Engineer: The target is a YlxR domain-containing protein from Cyanobacteriota: MSRLPQGYRRCIACRRLAHRQEFWRVIRLASTGAIALDQGEGRSAYLCPTVACFNQGRRKNRLGRALRSAIPDSVWVALEARLSVTICPSLSEGSDG

The starting antibody Fv, with its heavy chain (HC) and light chain (LC) each numbered sequentially, is: VH: EVQLVQSGAEVKKPGESLKISCKGSGYSFTRYWIGWVRQMPGKGLEWMGIINPGNSGTRYSPSFQGQVTISADKSITTAYLQWSSLKASDTAMYYCARGPFSLGPYNFALWGQGTLVTVSS VL: DIVMTQTPLSSPVTLGQPASISCRSSQSGGSSPDAYRSSWLQQRPGQPPRLLIYELVFLASGVPDRFSGSGAGTDFTLKISRVEAEDVGVYYCMQYLKNTYTFGGGTKVEIK

Structure prediction before any mutation:
Amino acid sequence: MSRLPQGYRRCIACRRLAHRQEFWRVIRLASTGAIALDQGEGRSAYLCPTVACFNQGRRKNRLGRALRSAIPDSVWVALEARLSVTICPSLSEGSDG
Amino acid sequence: EVQLVQSGAEVKKPGESLKISCKGSGYSFTRYWIGWVRQMPGKGLEWMGIINPGNSGTRYSPSFQGQVTISADKSITTAYLQWSSLKASDTAMYYCARGPFSLGPYNFALWGQGTLVTVSS
Amino acid sequence: DIVMTQTPLSSPVTLGQPASISCRSSQSGGSSPDAYRSSWLQQRPGQPPRLLIYELVFLASGVPDRFSGSGAGTDFTLKISRVEAEDVGVYYCMQYLKNTYTFGGGTKVEIK
């Protein structure tokens, strides 16, 4: 197959191939040009929910370049907050999905 | 269509058991958390607990720990809320809601229609 | 115990005028990231809750841009720039902190 499998995307930072549900999705909304997270219609970029990929996406402005838009500081603070939340460890282990 | 469909209204007596359901359809059931929320008549919203349907790991609000059981059967994409012995004070509307598993647990964009439970002698 | 205090409890508003709803968390962990672990819900009469604003500032899908969210630390605000008849209902803030979801007590928006 010469293109990505249906539903699969690459992280803009580390280029890991995975199903889109494993990534943060950042969207420049077609309707308003505003930047949204996870939901909406428009040009999208995908990022692993990891410190390494967060830093690479921010440091080199990869996210802003992929979306062809300035990325508001509120987007970076929201994504950082996701990294620092303790999701209950017992809820995340042993998924057989 | 992506949706959460809850079981129908229940009229029960104190001391009876009850298990209500929340069926998810149109999406990958094990990639989303299911939470349960209580709304007593004329009152606000109260979080009861949350489950990872993939591994059945649960977490309860301290107010509801030991009062209810939350479970899921991923083979039929259904989450459950269960009482072993209902009290009149359990009379309320009960909602299920779905949040993204991998993205942080504060985005419940999809809600069920609610199940009214009435407990009276 | 985390307590979310909403003000006002009731907000009668003239059609087309702005409304503002505030929510304050009692938890002292009021750093900037904590504010982003919050959302606003709308519950129209007889309906289940509906997500309006997530992660402090982002509009949920299908929510008109007359709704906006803001805040810092323990203080969160929902604004409606021009209230319409369909905006009647009860609005709840919610915060996820210390592995616990806490809802505010609700603010009833009604047309006067």

Analyst: All structures and binding outcomes here are computed predictions rather than measurements.

Engineer: The first step changes LC Tyr36 to Phe and LC Asn99 to Pro. The tyrosine rests on target Ser74, Val77 and Ala78, while the asparagine grazes target Thr86 through Cys88. Is this an improvement over the start?

Analyst: No, it is a predicted setback. Phe keeps the same packing, but Pro makes no lasting contact, and LC Arg37 loses its hydrogen bond to the target Ala81 backbone. Either change could be responsible.

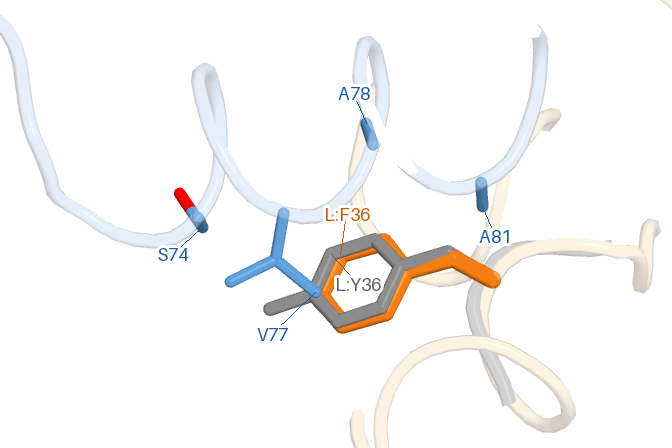
LC Tyr36 to Phe, with the old side chain gray, the new one orange, and target Ser74, Val77, Ala78 and Ala81 blue. Here and below, any dashes link polar atoms that lie close in one sampled model; the text counts only contacts that most of the models share.

Engineer: How do HC Asn52 to Tyr and HC Pro100 to Tyr affect recognition? The asparagine sits against target Leu91, and the proline has no stable contact.

Analyst: Predicted recognition improves, making this the current lead. HC Tyr52 has no steady partner, but HC Tyr100 packs against target Gln39 and forms a backbone hydrogen bond with it. The pose shifts, and HC Phe101 meets target Asp38. Replacing proline frees a backbone NH, which may help, though neither change is tested alone.

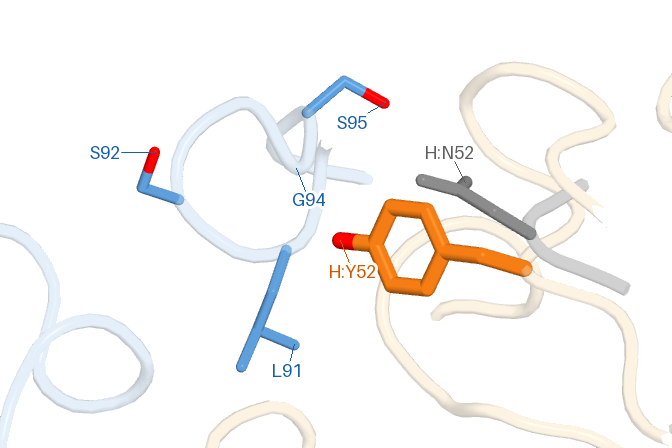
HC Asn52 to Tyr, beside target Leu91, Ser92, Gly94 and Ser95.

Engineer: LC Tyr96 leans on target Val85. Does LC Tyr96 to Pro undermine what the current lead does well?

Analyst: Yes, in the prediction it does. Pro loses that contact, the pose moves, LC Tyr36 leaves target Ser74 and Ala78, and LC Arg37 loses its bond to target Ala81. The ring on Val85 probably helps seat the LC against the neighboring helix.

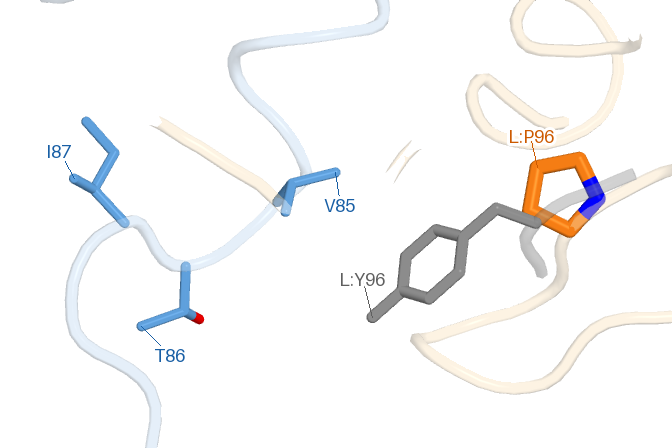
LC Tyr96 to Pro, with target Val85, Thr86 and Ile87.

Engineer: HC Pro105 has no consistent target contact in the current lead. Would HC Pro105 to Ile make a stronger or weaker candidate?

Analyst: Weaker, the model suggests. Ile finds no partner either, and LC Arg37 stops packing against target Ala81. Proline may act indirectly, by restraining the shape of CDR-H3.

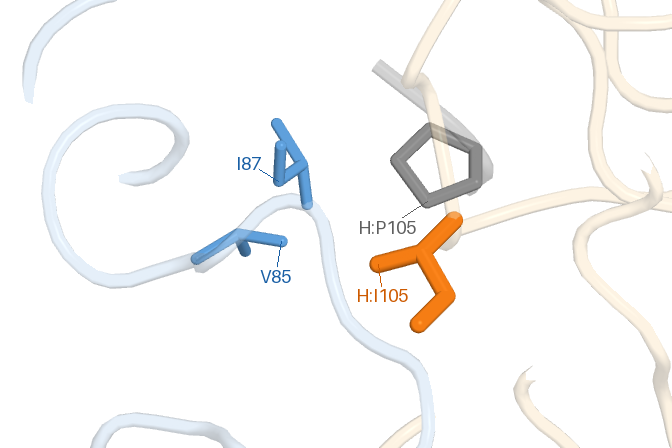
HC Pro105 to Ile, near target Val85 and Ile87.

Engineer: HC Leu103 touches target Glu22. Should HC Leu103 to Tyr count as a gain of binding?

Analyst: No, predicted binding is about neutral, so Leu stays. Tyr hydrogen-bonds to the target Phe23 backbone and lies against Phe23, Trp24 and Asp38. However, HC Tyr100 and Phe101 lose their packing on target Gln39 and Asp38, so gains and losses seem to cancel.

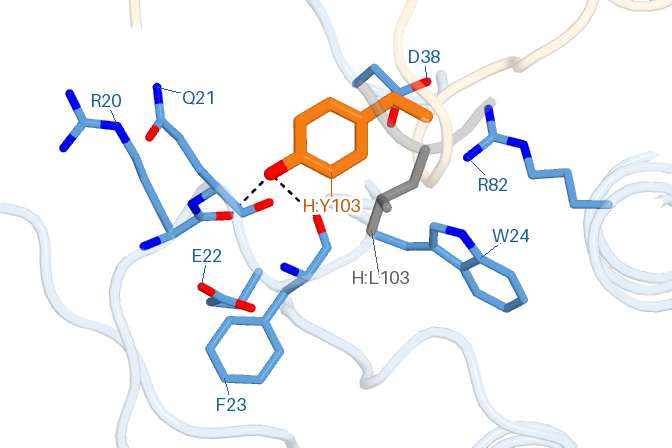
HC Leu103 to Tyr, among target Glu22, Phe23, Trp24 and Asp38.

Engineer: Next come LC Tyr36 to Leu and LC Tyr54 to Phe. The first tyrosine covers target Ser74, Val77 and Ala78; the second, a framework residue, hydrogen-bonds to the target Leu37 backbone. Does this variant retain less affinity?

Analyst: Yes, far less is predicted, and no reliable pose emerges. Leu lacks the broad ring and Phe lacks the hydroxyl, so two supports may weaken together. Their shares cannot be separated.

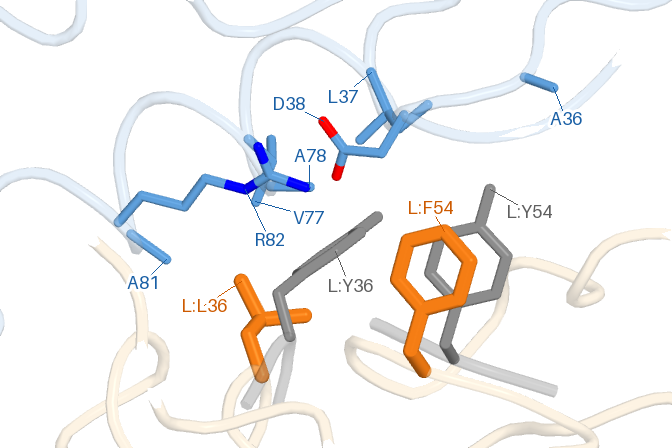
LC Tyr36 to Leu and LC Tyr54 to Phe, with target Leu37, Asp38, Val77 and Ala78.

Engineer: HC Phe101 contacts target Asp38. LC Glu55 lies near that same acid and forms a salt bridge with target Arg82. Is HC Phe101 to Ile with LC Glu55 to Leu an improvement?

Analyst: No, it is a large step backward in predicted binding, with the complex too uncertain to read contacts from. Leu would remove the repulsion from target Asp38 but also the salt bridge, plausibly the greater cost. The Ile may contribute too.

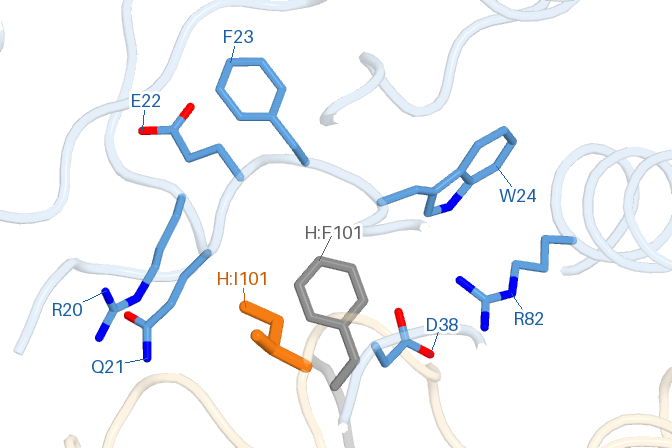
HC Phe101 to Ile, laid onto the earlier design's pose, near target Trp24, Asp38 and Arg82.

Engineer: What does LC Glu55 to Trp alone do to recognition, replacing that partner of target Arg82?

Analyst: Modelled recognition suffers badly, and the binder has no dependable placement. This isolates the position: a bulky neutral ring apparently cannot substitute for the carboxylate facing the arginine.

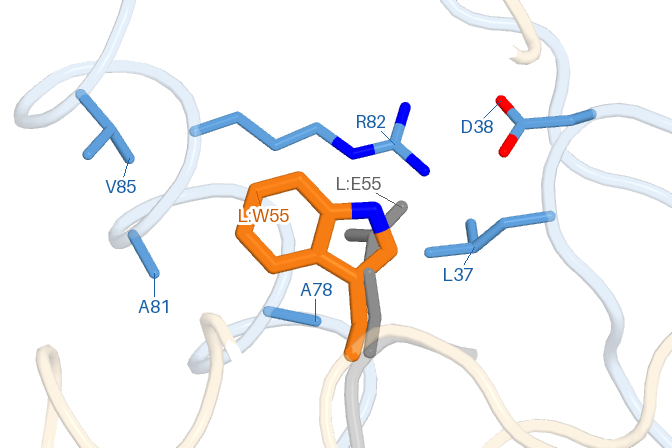
LC Glu55 to Trp, with target Leu37, Asp38, Ala78 and Arg82.

Engineer: LC Pro33, in CDR-L1, rests on target Ala81. Does LC Pro33 to Ile undermine the current lead?

Analyst: No, it builds on it in the prediction and is carried forward. Ile keeps target Ala81 and adds Val77 and Glu80. Its branched hydrophobic side chain likely covers more of the helix face by spanning adjacent turns.

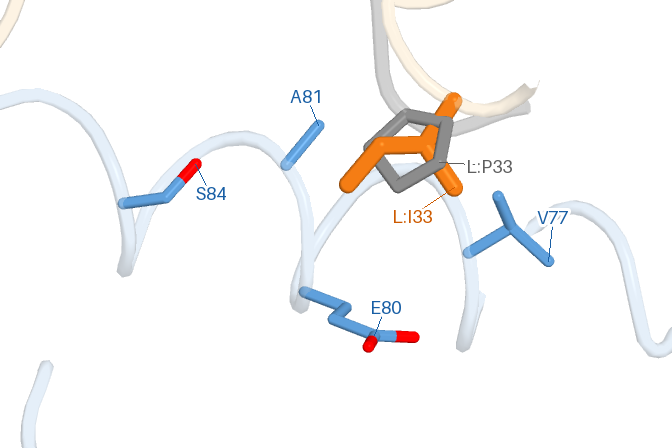
LC Pro33 to Ile, beside target Val77, Glu80, Ala81 and Ser84.

Engineer: HC Arg31 packs against and hydrogen-bonds to target Gln21, while LC Glu55 pairs with target Arg82. Would HC Arg31 to Ser plus LC Glu55 to Asp be stronger or weaker?

Analyst: Much weaker, by prediction. Asp keeps the salt bridge and avoids target Asp38, but Ser only brushes Gln21. HC Phe101 gains target Trp24, while HC Pro105 and Tyr106 lose contacts they have in the current lead with target Ile87 and the Ala81 backbone. The lost arginine, the acid's shorter reach, or both may be to blame.

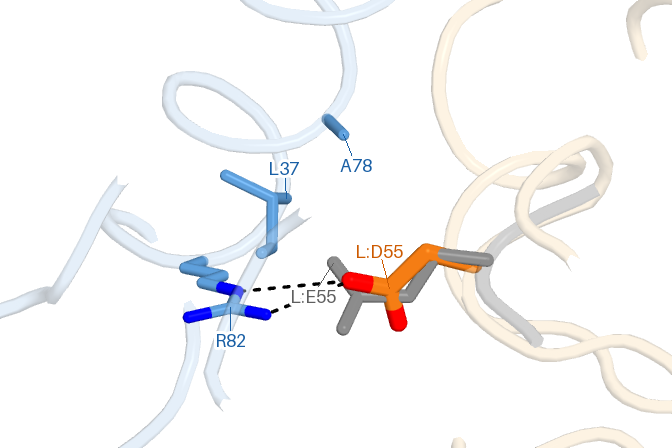
LC Glu55 to Asp, with target Leu37, Ala78 and Arg82.

Engineer: LC Arg37 hydrogen-bonds to target Ser84 and the Ala81 backbone, and lies against Ala81 and Val85. Does LC Arg37 to His gain binding?

Analyst: No, computed binding is essentially level, and Arg stays. His keeps the packing and backbone bond, though the Ser84 bond goes, as does the bond from HC Tyr106 to target Ala81. Those two appear dispensable here.

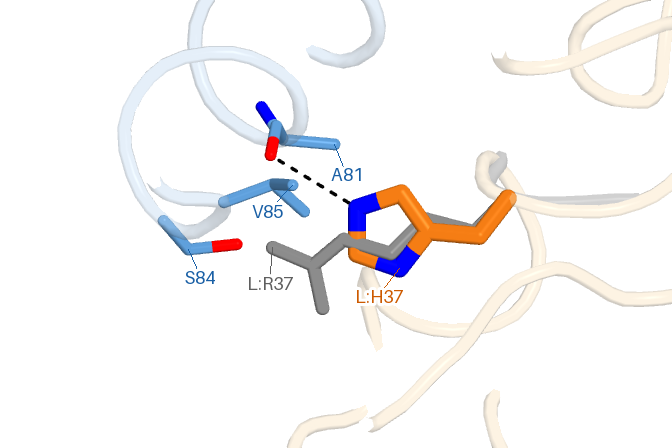
LC Arg37 to His, beside target Ala81, Ser84 and Val85.

Engineer: HC Phe101 now touches target Asp38 and Arg82. Does HC Phe101 to Ser retain less affinity?

Analyst: No, it is predicted to hold more, and it joins the current lead. Ser hardly reaches Asp38, but HC Leu103 gains packing on target Glu22 and Phe23, and HC Tyr106 trades its hydrogen bond to target Ala81 for one to Trp24. A small polar residue may suit these charged surroundings and let its neighbors settle.

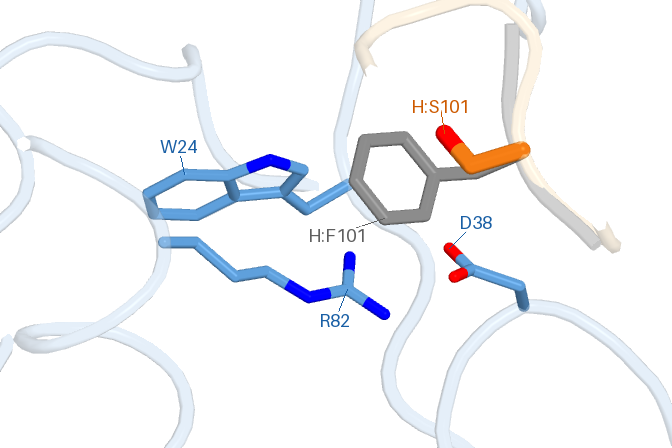
HC Phe101 to Ser, with target Trp24, Asp38 and Arg82.

Engineer: LC Arg37 still bonds to target Ala81 and Ser84. Is LC Arg37 to Glu an improvement?

Analyst: No, it is a major predicted setback, with no trustworthy pose. Arg and His can both donate a hydrogen bond to a backbone carbonyl, whereas Glu cannot. That, along with the reversed charge, probably explains the difference.

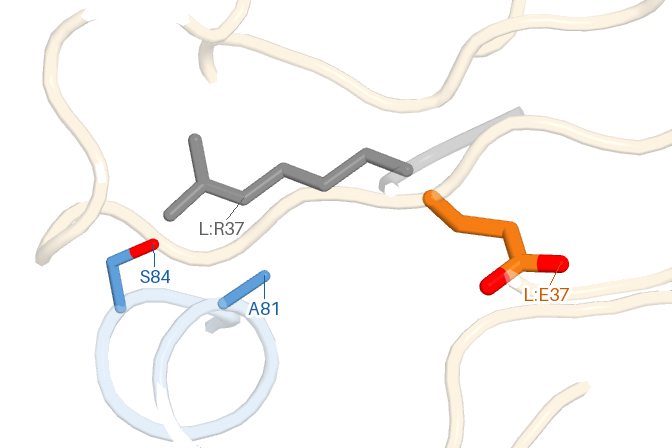
LC Arg37 to Glu, laid onto the earlier design's pose, beside target Ala81 and Ser84.

Engineer: How does recognition respond to LC Tyr36 to Leu with LC Glu55 to Ile? These replace the ring on target Ser74, Val77 and Ala78 and the acid at target Arg82.

Analyst: It suffers severely in the model, which finds no convincing arrangement. That fits a need for the salt bridge, although losing the ring may also matter.

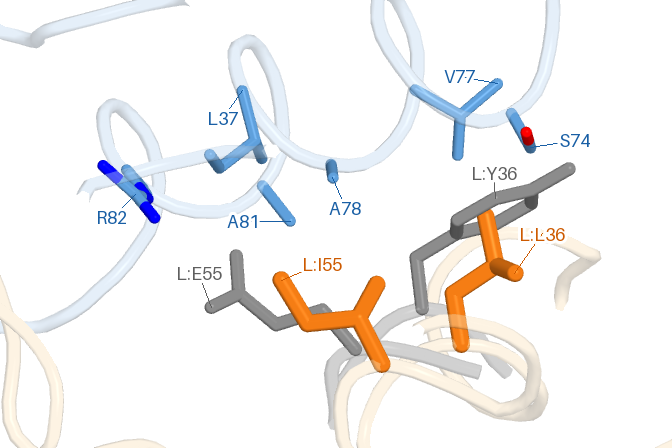
LC Tyr36 to Leu and LC Glu55 to Ile, with target Ser74, Val77, Ala78 and Arg82.

Engineer: HC Thr58 skims target Pro89 and Ser90, and HC Tyr100 rests on target Gln39. Do HC Thr58 to Phe and HC Tyr100 to Ser undermine the current lead?

Analyst: No, the variant is expected to keep pace, but is not adopted. HC Phe58 makes a backbone-to-backbone hydrogen bond with target Ser90, while HC Ser100 touches and hydrogen-bonds to target Asp38. These may compensate for the lost Gln39 contact.

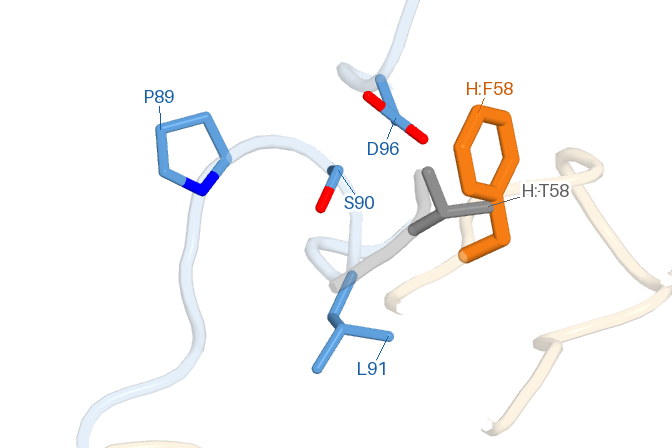
HC Thr58 to Phe, near target Pro89, Ser90 and Leu91.

Engineer: HC Trp33 lies on target Ile87 and Cys88, and HC Ser101 just grazes target Asp38. Would HC Trp33 to Met with HC Ser101 to Lys be stronger or weaker?

Analyst: Weaker, as modelled. Met keeps both partners, Lys reaches target Gln21, and HC Ile50 and Tyr52 add packing around target Pro89. Yet HC Ser102 loses its bond to the target Gln21 backbone, HC Leu103 leaves target Glu22, and HC Tyr106 loses its bond to target Trp24. The long lysine may unsettle CDR-H3, but Met could share the blame.

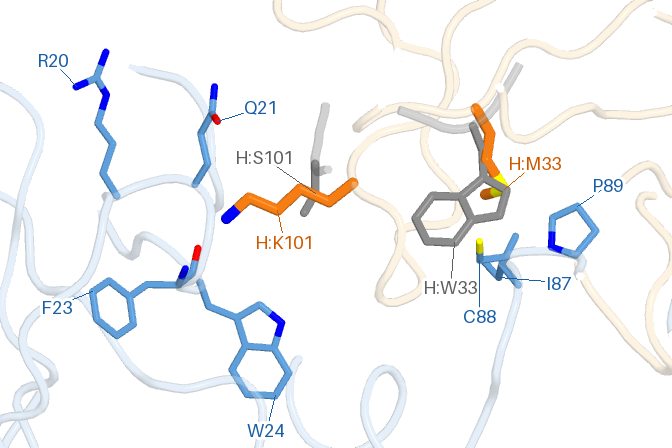
HC Trp33 to Met and HC Ser101 to Lys, with target Gln21, Trp24, Ile87 and Cys88.

Engineer: LC Tyr54 hydrogen-bonds to the target Leu37 backbone. Should LC Tyr54 to Arg be considered a gain of binding?

Analyst: No, it loses predicted binding. Arg keeps that bond, packs against Leu37 and forms a salt bridge with target Asp38, but also approaches target Arg82. The pose shifts, adding some contacts while breaking the HC bonds from Ser102 and Tyr106 and pulling LC Phe58 off target Ile35. Repulsion and rearrangement plausibly outweigh the new bridge.

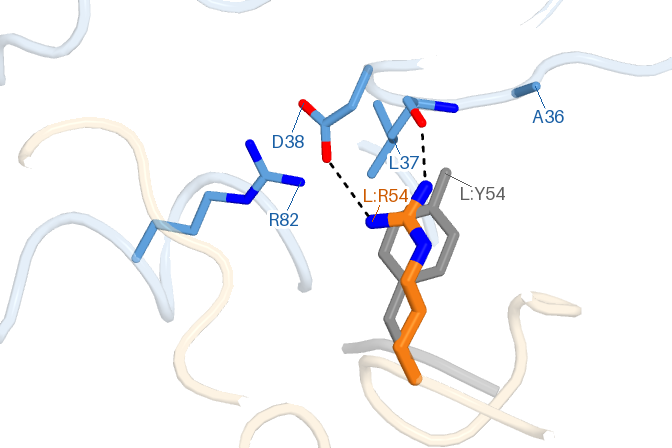
LC Tyr54 to Arg, beside target Ala36, Leu37, Asp38 and Arg82.

Engineer: HC Tyr106 bonds to target Trp24 and sits against Arg82 and Val85. Does HC Tyr106 to Phe retain less affinity?

Analyst: No, predicted affinity is about the same, and Tyr stays. Phe keeps only the Arg82 packing, while HC Tyr100 picks up target Asp38. The hydroxyl seems to contribute little.

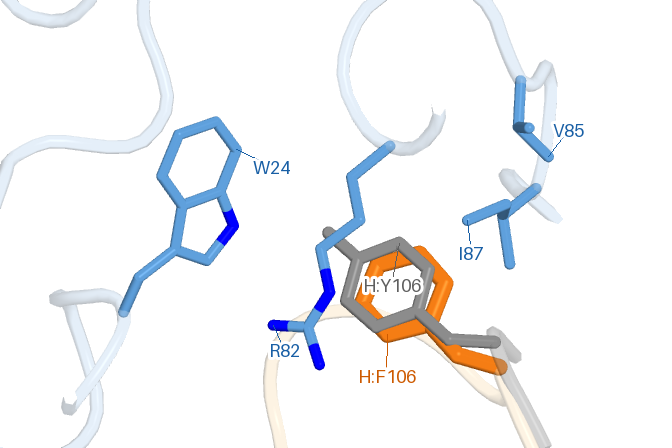
HC Tyr106 to Phe, with target Trp24, Arg82, Val85 and Ile87.

Engineer: Which design comes out best overall?

Analyst: The one carrying HC Asn52 to Tyr, HC Pro100 to Tyr, HC Phe101 to Ser and LC Pro33 to Ile. It is predicted to bind far better than the start, with a confidently modelled interface: VH: EVQLVQSGAEVKKPGESLKISCKGSGYSFTRYWIGWVRQMPGKGLEWMGIIYPGNSGTRYSPSFQGQVTISADKSITTAYLQWSSLKASDTAMYYCARGYSSLGPYNFALWGQGTLVTVSS VL: DIVMTQTPLSSPVTLGQPASISCRSSQSGGSSIDAYRSSWLQQRPGQPPRLLIYELVFLASGVPDRFSGSGAGTDFTLKISRVEAEDVGVYYCMQYLKNTYTFGGGTKVEIK

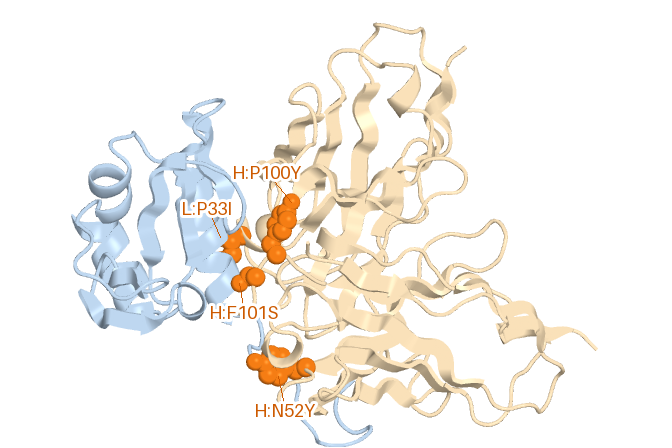
The whole final complex, with the target pale blue, the binder pale orange, and side chains that differ from the start as orange spheres.

Engineer: What does this target want from a binder?

Analyst: The predictions favor broad coverage of the target surface from Ser74 to Val85. That means a branched hydrophobe at LC 33, tyrosines at LC 36 and 96, and LC Phe58 spanning target Leu37 and the helix. They also favor Glu at LC 55 facing target Arg82, a donor such as Arg or His at LC 37 for the target Ala81 backbone, and neutral Tyr at LC 54 for the target Leu37 backbone.

On the HC, they favor a small Ser at 101, Pro at 105 and an aromatic ring at 106, with Leu or Tyr at 103 near target Phe23 and Trp24. HC Arg31 at target Gln21 and Glu22, and HC Trp33 at target Ile87 and Cys88, look worth keeping, though neither is changed alone.

The predictions argue against hydrophobic replacements at LC 55, an acid at LC 37, Arg at LC 54 and Pro at LC 96. A new contact seems to offer little when it displaces those its neighbors already make.